The target is an RNA-binding S4 domain-containing protein from a Rhodobiaceae bacterium.

Target sequence: MLTTTDALAETISAQRVDLWLWHARFAPTRTRASAFVREGRVRINKVKAKRASALVRIGDVITFASPRDVRVIRVEAISDRRLGAPAAAELYTEVGESIPQHN

Starting nanobody, numbered sequentially along the chain: QVQLQESGGGLVQAGGSLRLSCAASGRGFIIQAMAWFRQTPGKEREFVAAIFWVDSTTLYADSVKGRLTISRGNAKNTVSLQMNVLKPDDTAVYYCAALAVPEKKLGFYWGQGTQVTVSS

This is the structural model for those sequences.
Amino acid sequence: MLTTTDALAETISAQRVDLWLWHARFAPTRTRASAFVREGRVRINKVKAKRASALVRIGDVITFASPRDVRVIRVEAISDRRLGAPAAAELYTEVGESIPQHN
Amino acid sequence: QVQLQESGGGLVQAGGSLRLSCAASGRGFIIQAMAWFRQTPGKEREFVAAIFWVDSTTLYADSVKGRLTISRGNAKNTVSLQMNVLKPDDTAVYYCAALAVPEKKLGFYWGQGTQVTVSS
Repeated sequence: MLTTTDALAETISAQRVDLWLWHARFAPTRTRASAFVREGRVRINKVKAKRASALVRIGDVITFASPRDVRVIRVEAISDRRLGAPAAAELYTEVGESIPQHN
Repeated sequence: QVQLQESGGGLVQAGGSLRLSCAASGRGFIIQAMAWFRQTPGKEREFVAAIFWVDSTTLYADSVKGRLTISRGNAKNTVSLQMNVLKPDDTAVYYCAALAVPEKKLGFYWGQGTQVTVSS
């Protein structure tokens, strides 16, 4: 018999980081999200993600490097689908301002 | 906040079937999982079944395996519990629960409960 505490522990899900990035609209397609990970642009809790299938959970901190800036975000929710822009913003919290990249 | 509303409870004869439903409503929330619990007077609330939203993985208490089935409902943010081959021991108040993220704050939410009574 599962207790309420045990049931809560069993209900927290993980999702592939490439899916999560695509669902949260950090990439225009899942294929591009996967490519961002393979290109070394993504860290999960300060550790570079080696595979697009690396898992994220609520509370994880993702660092995402684009040509223009570096974004640091905390995962607040996991969606089973790609969301529209207003809803996608509810999946994460930005940690501080974006930092422009330097040459 | 997230509000949960159960429906489908009632009186049924032993061996019969019943289908419970639960709908989650509120402003700006994302479901992570939904579950059913049940409680008889004088006892603690016990887990019945859960479904994880991301992959639809299910989990059942041993006492209900093969007889009760949890599934996502047809409507958005709904869950159903199909209850077959009901026994008098299944008599309880059934509570819907949800693990959800309204306004970026993860929380666990409960419904008001719906009575299921199985007569012998």

Nothing here was tested in an assay, and all structures and effects on binding are model predictions.

## Step 1: Q32M and L59H

In the binder's CDR1, Q32 lies against target I58 and A77 and hydrogen-bonds to the backbone of I78, while L59 in CDR2 only grazes target L2. With Q32M and L59H, the design ranks worse than its parent, the best design so far, and both changes are dropped. M32 lies against target I58, A77 and I78 but loses the hydrogen bond, and H59 settles on target L2. The missing bond is a plausible cost, although the two changes are not separated.

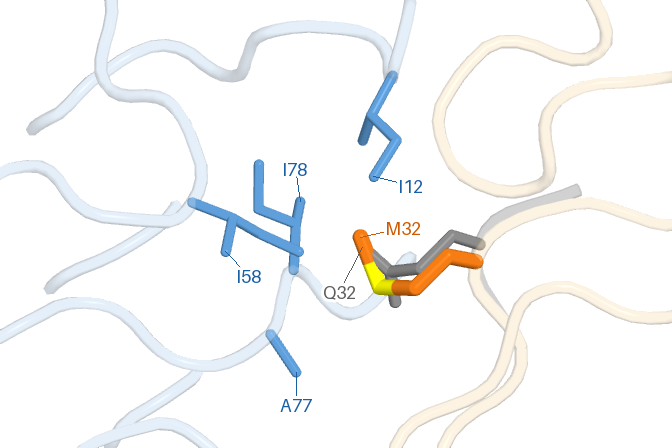
Q32M beside target I12, I58, A77 and I78, with the old side chain gray, the new one orange and target residues blue. In every panel, a dashed line is a polar contact in that particular model; the text goes by what most predictions agree on, which may be fewer bonds.

## Step 2: I30M

I30M replaces a CDR1 isoleucine that rests on target A77 and L91. The variant comes out behind in the prediction and is not kept. M30 retains A77 but loses L91, suggesting that the branched isoleucine fills this hydrophobic patch better than a flexible, linear chain.

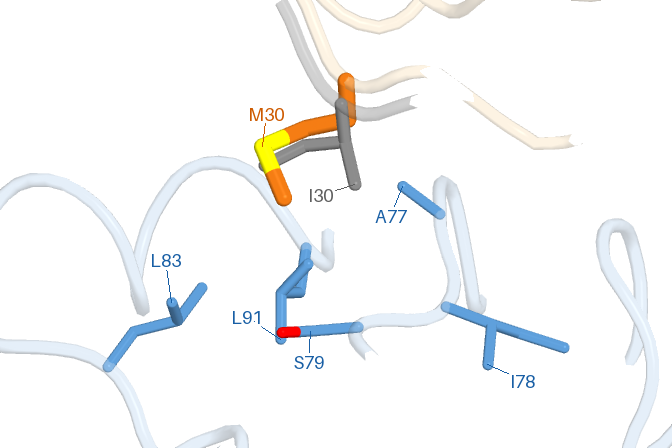
I30M with target A77, I78, S79, L83 and L91.

## Step 3: L59I and L106S

L59I and L106S alter two binder leucines with marginal contacts, L59 to target L2 and L106, in CDR3, to target I58. The result is a much poorer predicted binder, and the parent stays. The model cannot place the variant on the target with confidence, so no new contacts can be assigned. The light original contacts do not explain so large an effect.

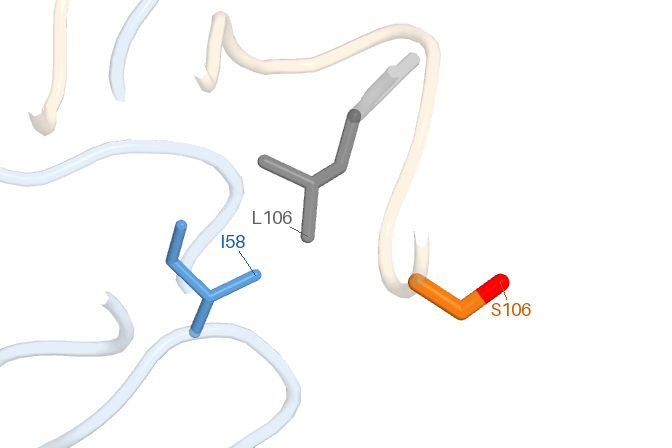
L106S near target I58, with the variant superimposed on the parent's pose.

## Step 4: I31W

Binder I31, in CDR1, only brushes target I78. Enlarging it with I31W is expected to hurt greatly, and the change is discarded. W31 makes the same faint contact, so the interface offers no explanation. The bulky ring may instead disturb the loop that carries I30 and Q32.

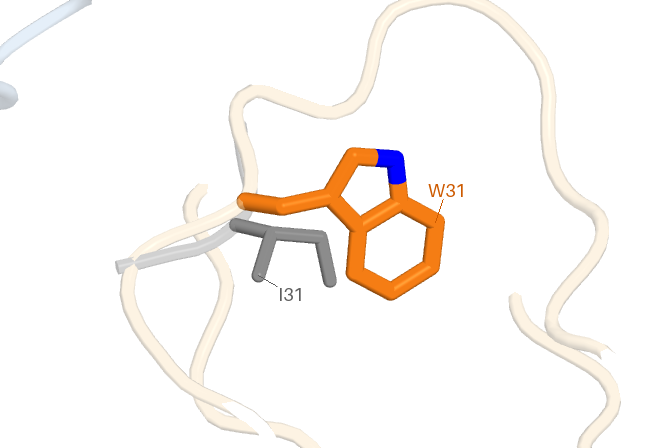
I31W, with no target residue close enough to be drawn.

## Step 5: L59M

L59M changes only the CDR2 leucine that skims target L2. Predicted affinity is essentially unchanged, and the parent is retained. M59 sits more fully against target L2, but closer contact at this end of the target chain appears to add little.

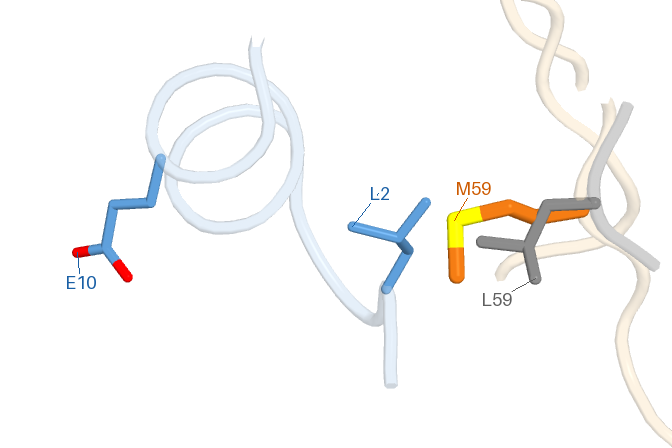
L59M with target L2 and E10.

## Step 6: L99W and P102F

L99W and P102F both fall in CDR3, where L99 contacts target I12 and P102 has no consistent partner. The pair ranks better and becomes the parent. W99 keeps I12 and spreads over T5, L8 and A9 of the target's N-terminal helix, whereas F102 remains without a stable contact. Binder V101 gains target E76, and binder F108 loses target L8. The broad indole ring covering the helix is the likelier source of the gain, but an effect of P102F on loop shape cannot be excluded.

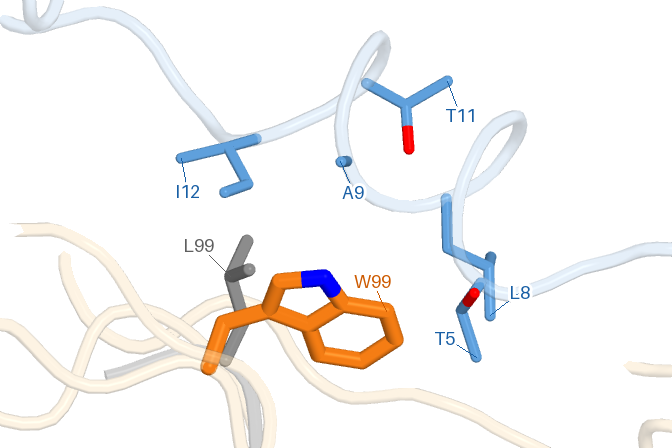
L99W with target T5, L8, A9, T11 and I12.

## Step 7: V54S

V54S puts a small polar residue in CDR2, where valine leans on target Q15 and I78. The prediction is about level with the parent, which stays. S54 lies only loosely near target S13, A14, Q15, I78 and D80, so the valine's hydrophobic contact seems dispensable.

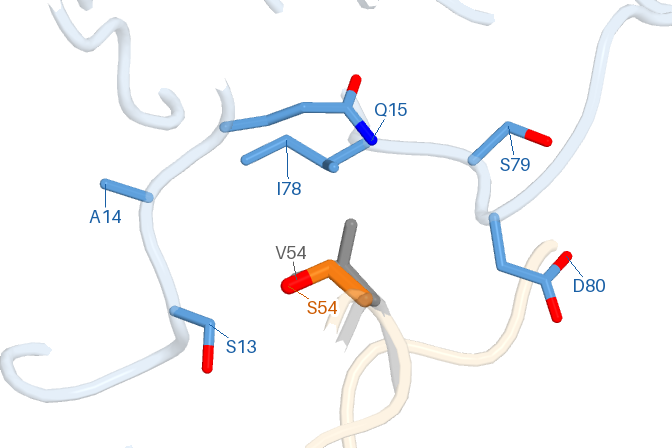
V54S with target S13, A14, Q15, I78, S79 and D80.

## Step 8: A33L

A33L enlarges a CDR1 alanine that has no lasting contact with the target. The variant ranks about the same and is not adopted. L33 reaches target L8 and binder V54 gains target S13, but binder D55 loses its hydrogen bond to S13. These gains and losses may cancel.

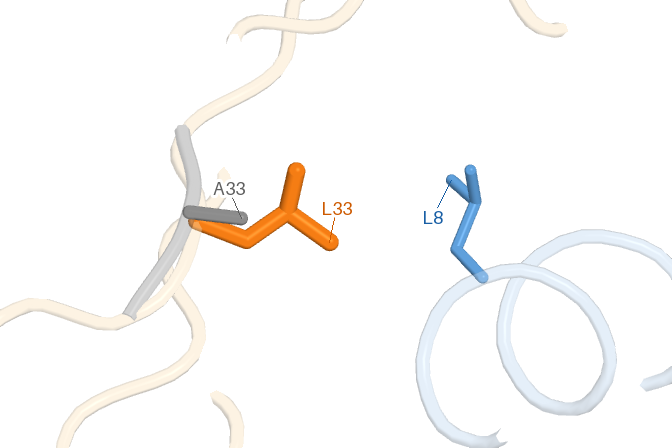
A33L with target L8.

## Step 9: F52N and V54S

F52N and V54S are combined in CDR2, where F52 lies on target T11 and I12, and V54 on target Q15 and I78. Predicted affinity increases, and both changes are carried forward. N52 stays against target T11 and hydrogen-bonds to its backbone and to S13, while S54 makes only glancing contacts. Framework E46 and F47 shift toward the target's N-terminus, and binder W99 loses target T5 and A9.

Because V54S alone was neutral on the same parent, F52N probably drives the gain, perhaps helped by the serine. An amide can pair with the polar groups where the target helix runs into a loop, which a phenyl ring cannot.

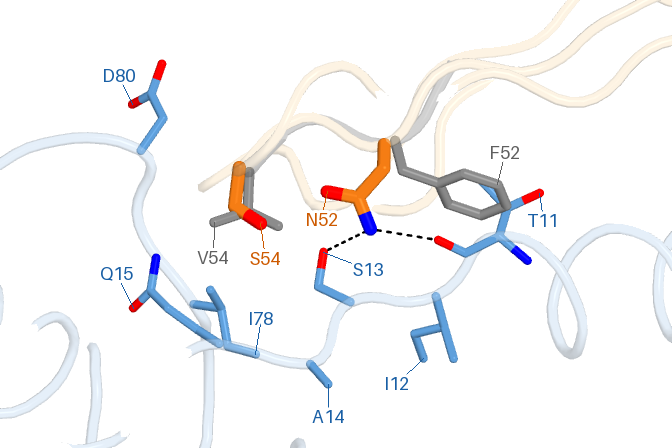
F52N and V54S with target T11, I12, S13, A14, Q15, I78 and D80.

## Step 10: L59G and L106V

In this parent, binder L59 contacts target L2 and E10, and binder L106 has no regular partner. L59G with L106V falls far behind in the prediction, and neither is kept. G59 loses its contacts, V106 reaches target I58, and binder W99 loses target A7. Removing the side chain at 59 could be costly, but so could shortening L106. As in step 3, the two positions change together and cannot be told apart.

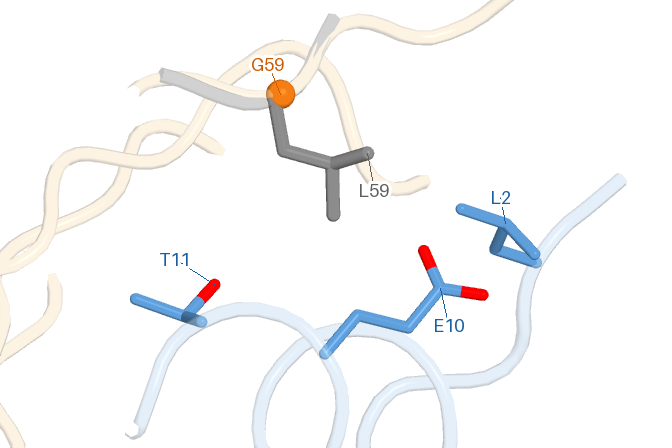
L59G with target L2, E10 and T11.

## Step 11: I51M and W53G

I51M and W53G flank N52 in CDR2, replacing residues that scarcely reach target T11 and D80, respectively. The design is a poorer predicted binder, so the parent stands. M51 and G53 make the same faint contacts, which leaves the result unexplained. One possibility is that the original residues help hold CDR2 in shape.

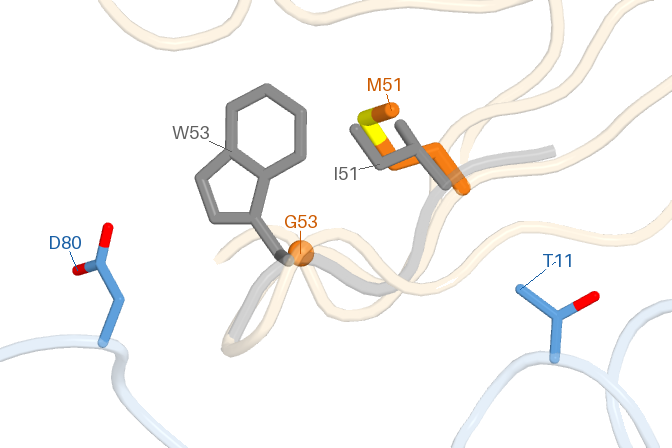
W53G and I51M with target T11 and D80.

## Step 12: W99L and E103G

W99L restores the starting leucine in CDR3, where tryptophan now lies on target A7 and L8, and E103G removes a side chain at the margin of target E90. Together they rank worse and are dropped. L99 contacts target L8 and I12, and G103 stays marginal. Binder F108 gains target T5 and L8, but binder E46, F47 and L59 lose their hold on target M1 or L2. The outcome fits a preference for the larger ring at 99, though E103G may contribute.

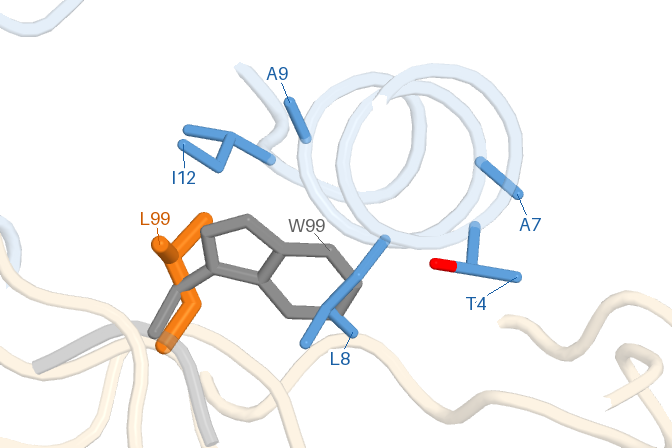
W99L with target T4, A7, L8, A9 and I12.

## Step 13: A33L

A33L is applied to the current parent, in which the CDR1 alanine just reaches target T11. The variant comes out ahead in the prediction and becomes the parent. L33 nestles against target I12, as does binder N52. Framework F37 and F47 gain target L8, while framework contacts with target M1, L2 and A7 are lost.

The same change was neutral in step 8, and the two parents differ only by F52N and V54S. Replacing the bulky F52 may have freed room for leucine beside target I12.

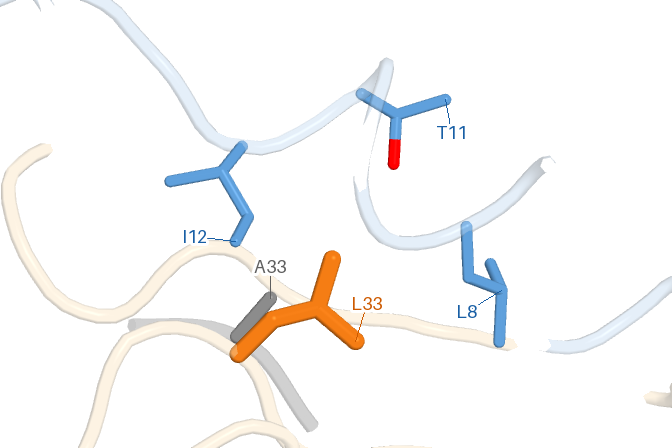
A33L with target L8, T11 and I12.

## Step 14: W99L and V101P

W99L and V101P alter CDR3, where W99 covers target T5, L8, A9 and I12 and hydrogen-bonds to the T5 backbone, and V101 contacts target A77. Predicted affinity decreases sharply, and the parent is kept. L99 holds only target A9 and I12, while P101 touches target A77 and E90. Other contacts rearrange, with binder N52 trading its bonds to target S13 for one to T11, and binder I30 exchanging target A77 for L83. Reduced helix coverage probably matters, and proline may add strain to the loop.

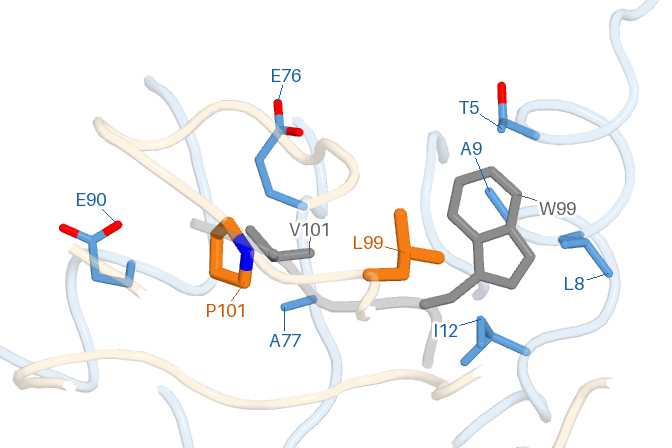
W99L and V101P with target T5, L8, A9, I12, E76, A77 and E90.

## Step 15: I30L and N52I

Binder I30 bridges target A77 and L91, and binder N52 lies against target I12 while hydrogen-bonding to S13 and to the backbones of T11 and S13. I30L with N52I is expected to hurt substantially, and both are discarded. L30 keeps only target L91. I52 touches target T11 and S13 without hydrogen bonds, and binder T57 also loses its bond to S13. Either the incomplete hydrophobic fit or the broken polar network could account for the drop.

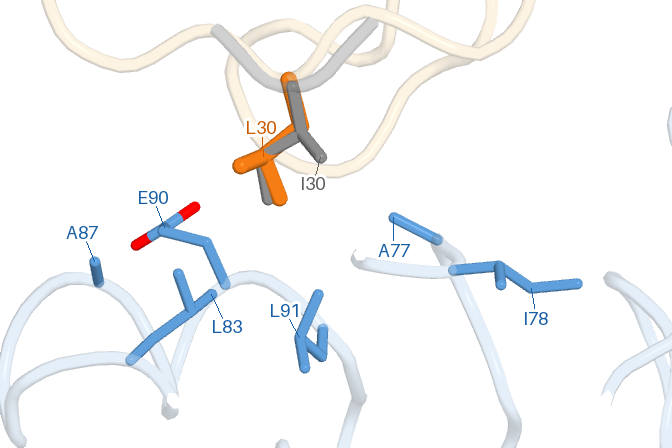
I30L with target A77, I78, L83, A87, E90 and L91.

## Step 16: N52K and S54W

N52K and S54W lengthen two CDR2 side chains, the asparagine bonded to target T11 and S13 and the serine loosely bordering target S13, Q15 and I78 to D80. The variant ranks far worse and is set aside. K52 keeps the bond to the target T11 backbone, and W54 bonds to the target A14 backbone and lies over Q15, I78 and D80. However, binder positions 52, 55 and 57 all lose their hydrogen bonds to target S13, and binder Q32 loses target I12. The added contact apparently does not repay these losses, which either larger residue could cause.

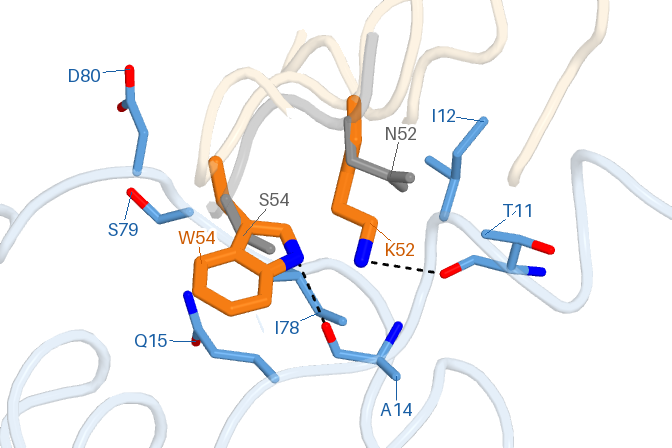
S54W and N52K with target T11, I12, A14, Q15, I78, S79 and D80.

## Step 17: E103G and F108E

E103G and F108E affect CDR3 residues that graze target E90 and rest on target T5, respectively. The predicted effect is neutral, and the parent remains. G103 is still peripheral, while E108 keeps contact with target T5 and adds a hydrogen bond to it. Binder A50 gains target L8, F37 loses target T4, and W99 loses target I12 and its bond to T5. Position 108 seems not to need an aromatic ring, and the tolerance of E103G points to W99L as the cost in step 12.

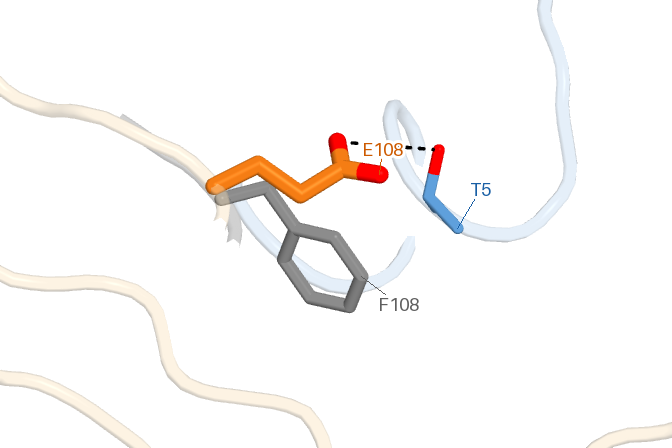
F108E with target T5.

## Step 18: K104G and F108L

In CDR3, K104 lies along target E76, E90 and Y92 and hydrogen-bonds to the backbones of A89 and Y92, while F108 touches target T5. With K104G and F108L, the design comes out behind in the prediction, and the parent is retained. G104 offers only a backbone hydrogen bond to target E90, whereas L108 preserves the T5 contact. Binder F37 gains target T5, and W99 suffers the same losses that were tolerated in step 17. Removing the lysine is therefore the likelier cause.

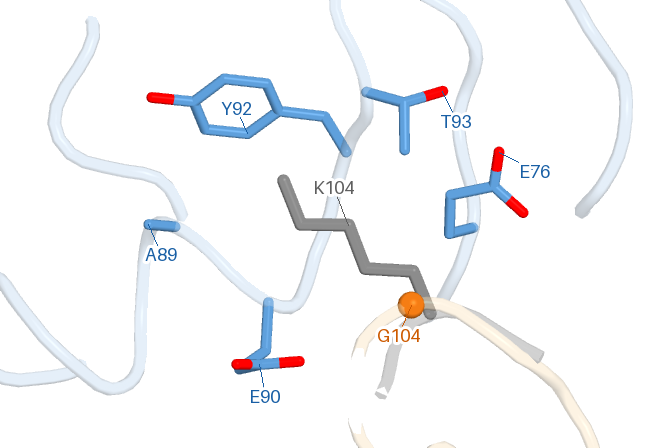
K104G with target E76, A89, E90, Y92 and T93.

## The resulting design

The best design comes from step 13 and carries A33L, F52N, V54S, L99W and P102F. It ranks far better than the start, and its interface is predicted with confidence.

Final sequence: QVQLQESGGGLVQAGGSLRLSCAASGRGFIIQLMAWFRQTPGKEREFVAAINWSDSTTLYADSVKGRLTISRGNAKNTVSLQMNVLKPDDTAVYYCAAWAVFEKKLGFYWGQGTQVTVSS

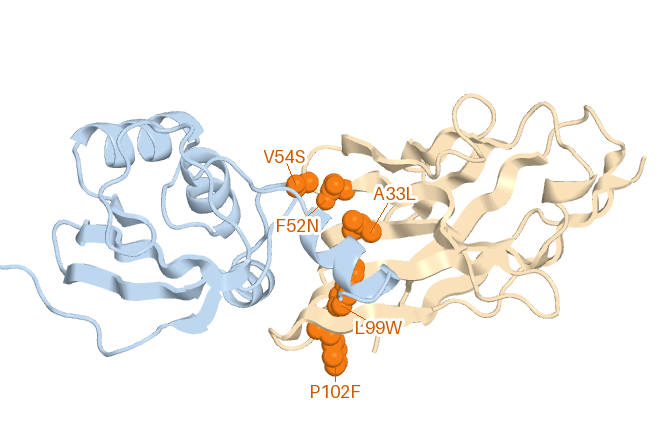
The final complex, with the target pale blue, the binder pale orange and side chains that differ from the start as orange spheres.

The predictions favor hydrophobic cover for the target's N-terminal helix and the adjoining I12, supplied by tryptophan at binder position 99 and framework F37 and F47. Leucine at 33 adds to this once N52 and S54 are present. At target T11 and S13 they favor compact hydrogen-bonding side chains, centered on binder N52 and supported by D55 and T57.

On the neighboring surface, they favor a branched I30 spanning target A77 and L91, a Q32 amide bonded to the target I78 backbone, and a long, positively charged K104 reaching the backbone of target A89 and Y92. Framework R72 keeps its salt bridge to target D80, although it was never varied.

Binder positions 54, 103 and 108 appear to tolerate some substitution, and the role of F102 is unresolved. The predictions argue against tryptophan at 31, methionine at 30, shrinking W99 or K104, and hydrophobic or long residues in CDR2 that displace the bonds to target S13. They also caution against changing binder L59 with L106, or I51 with W53, since residues with little target contact can still matter.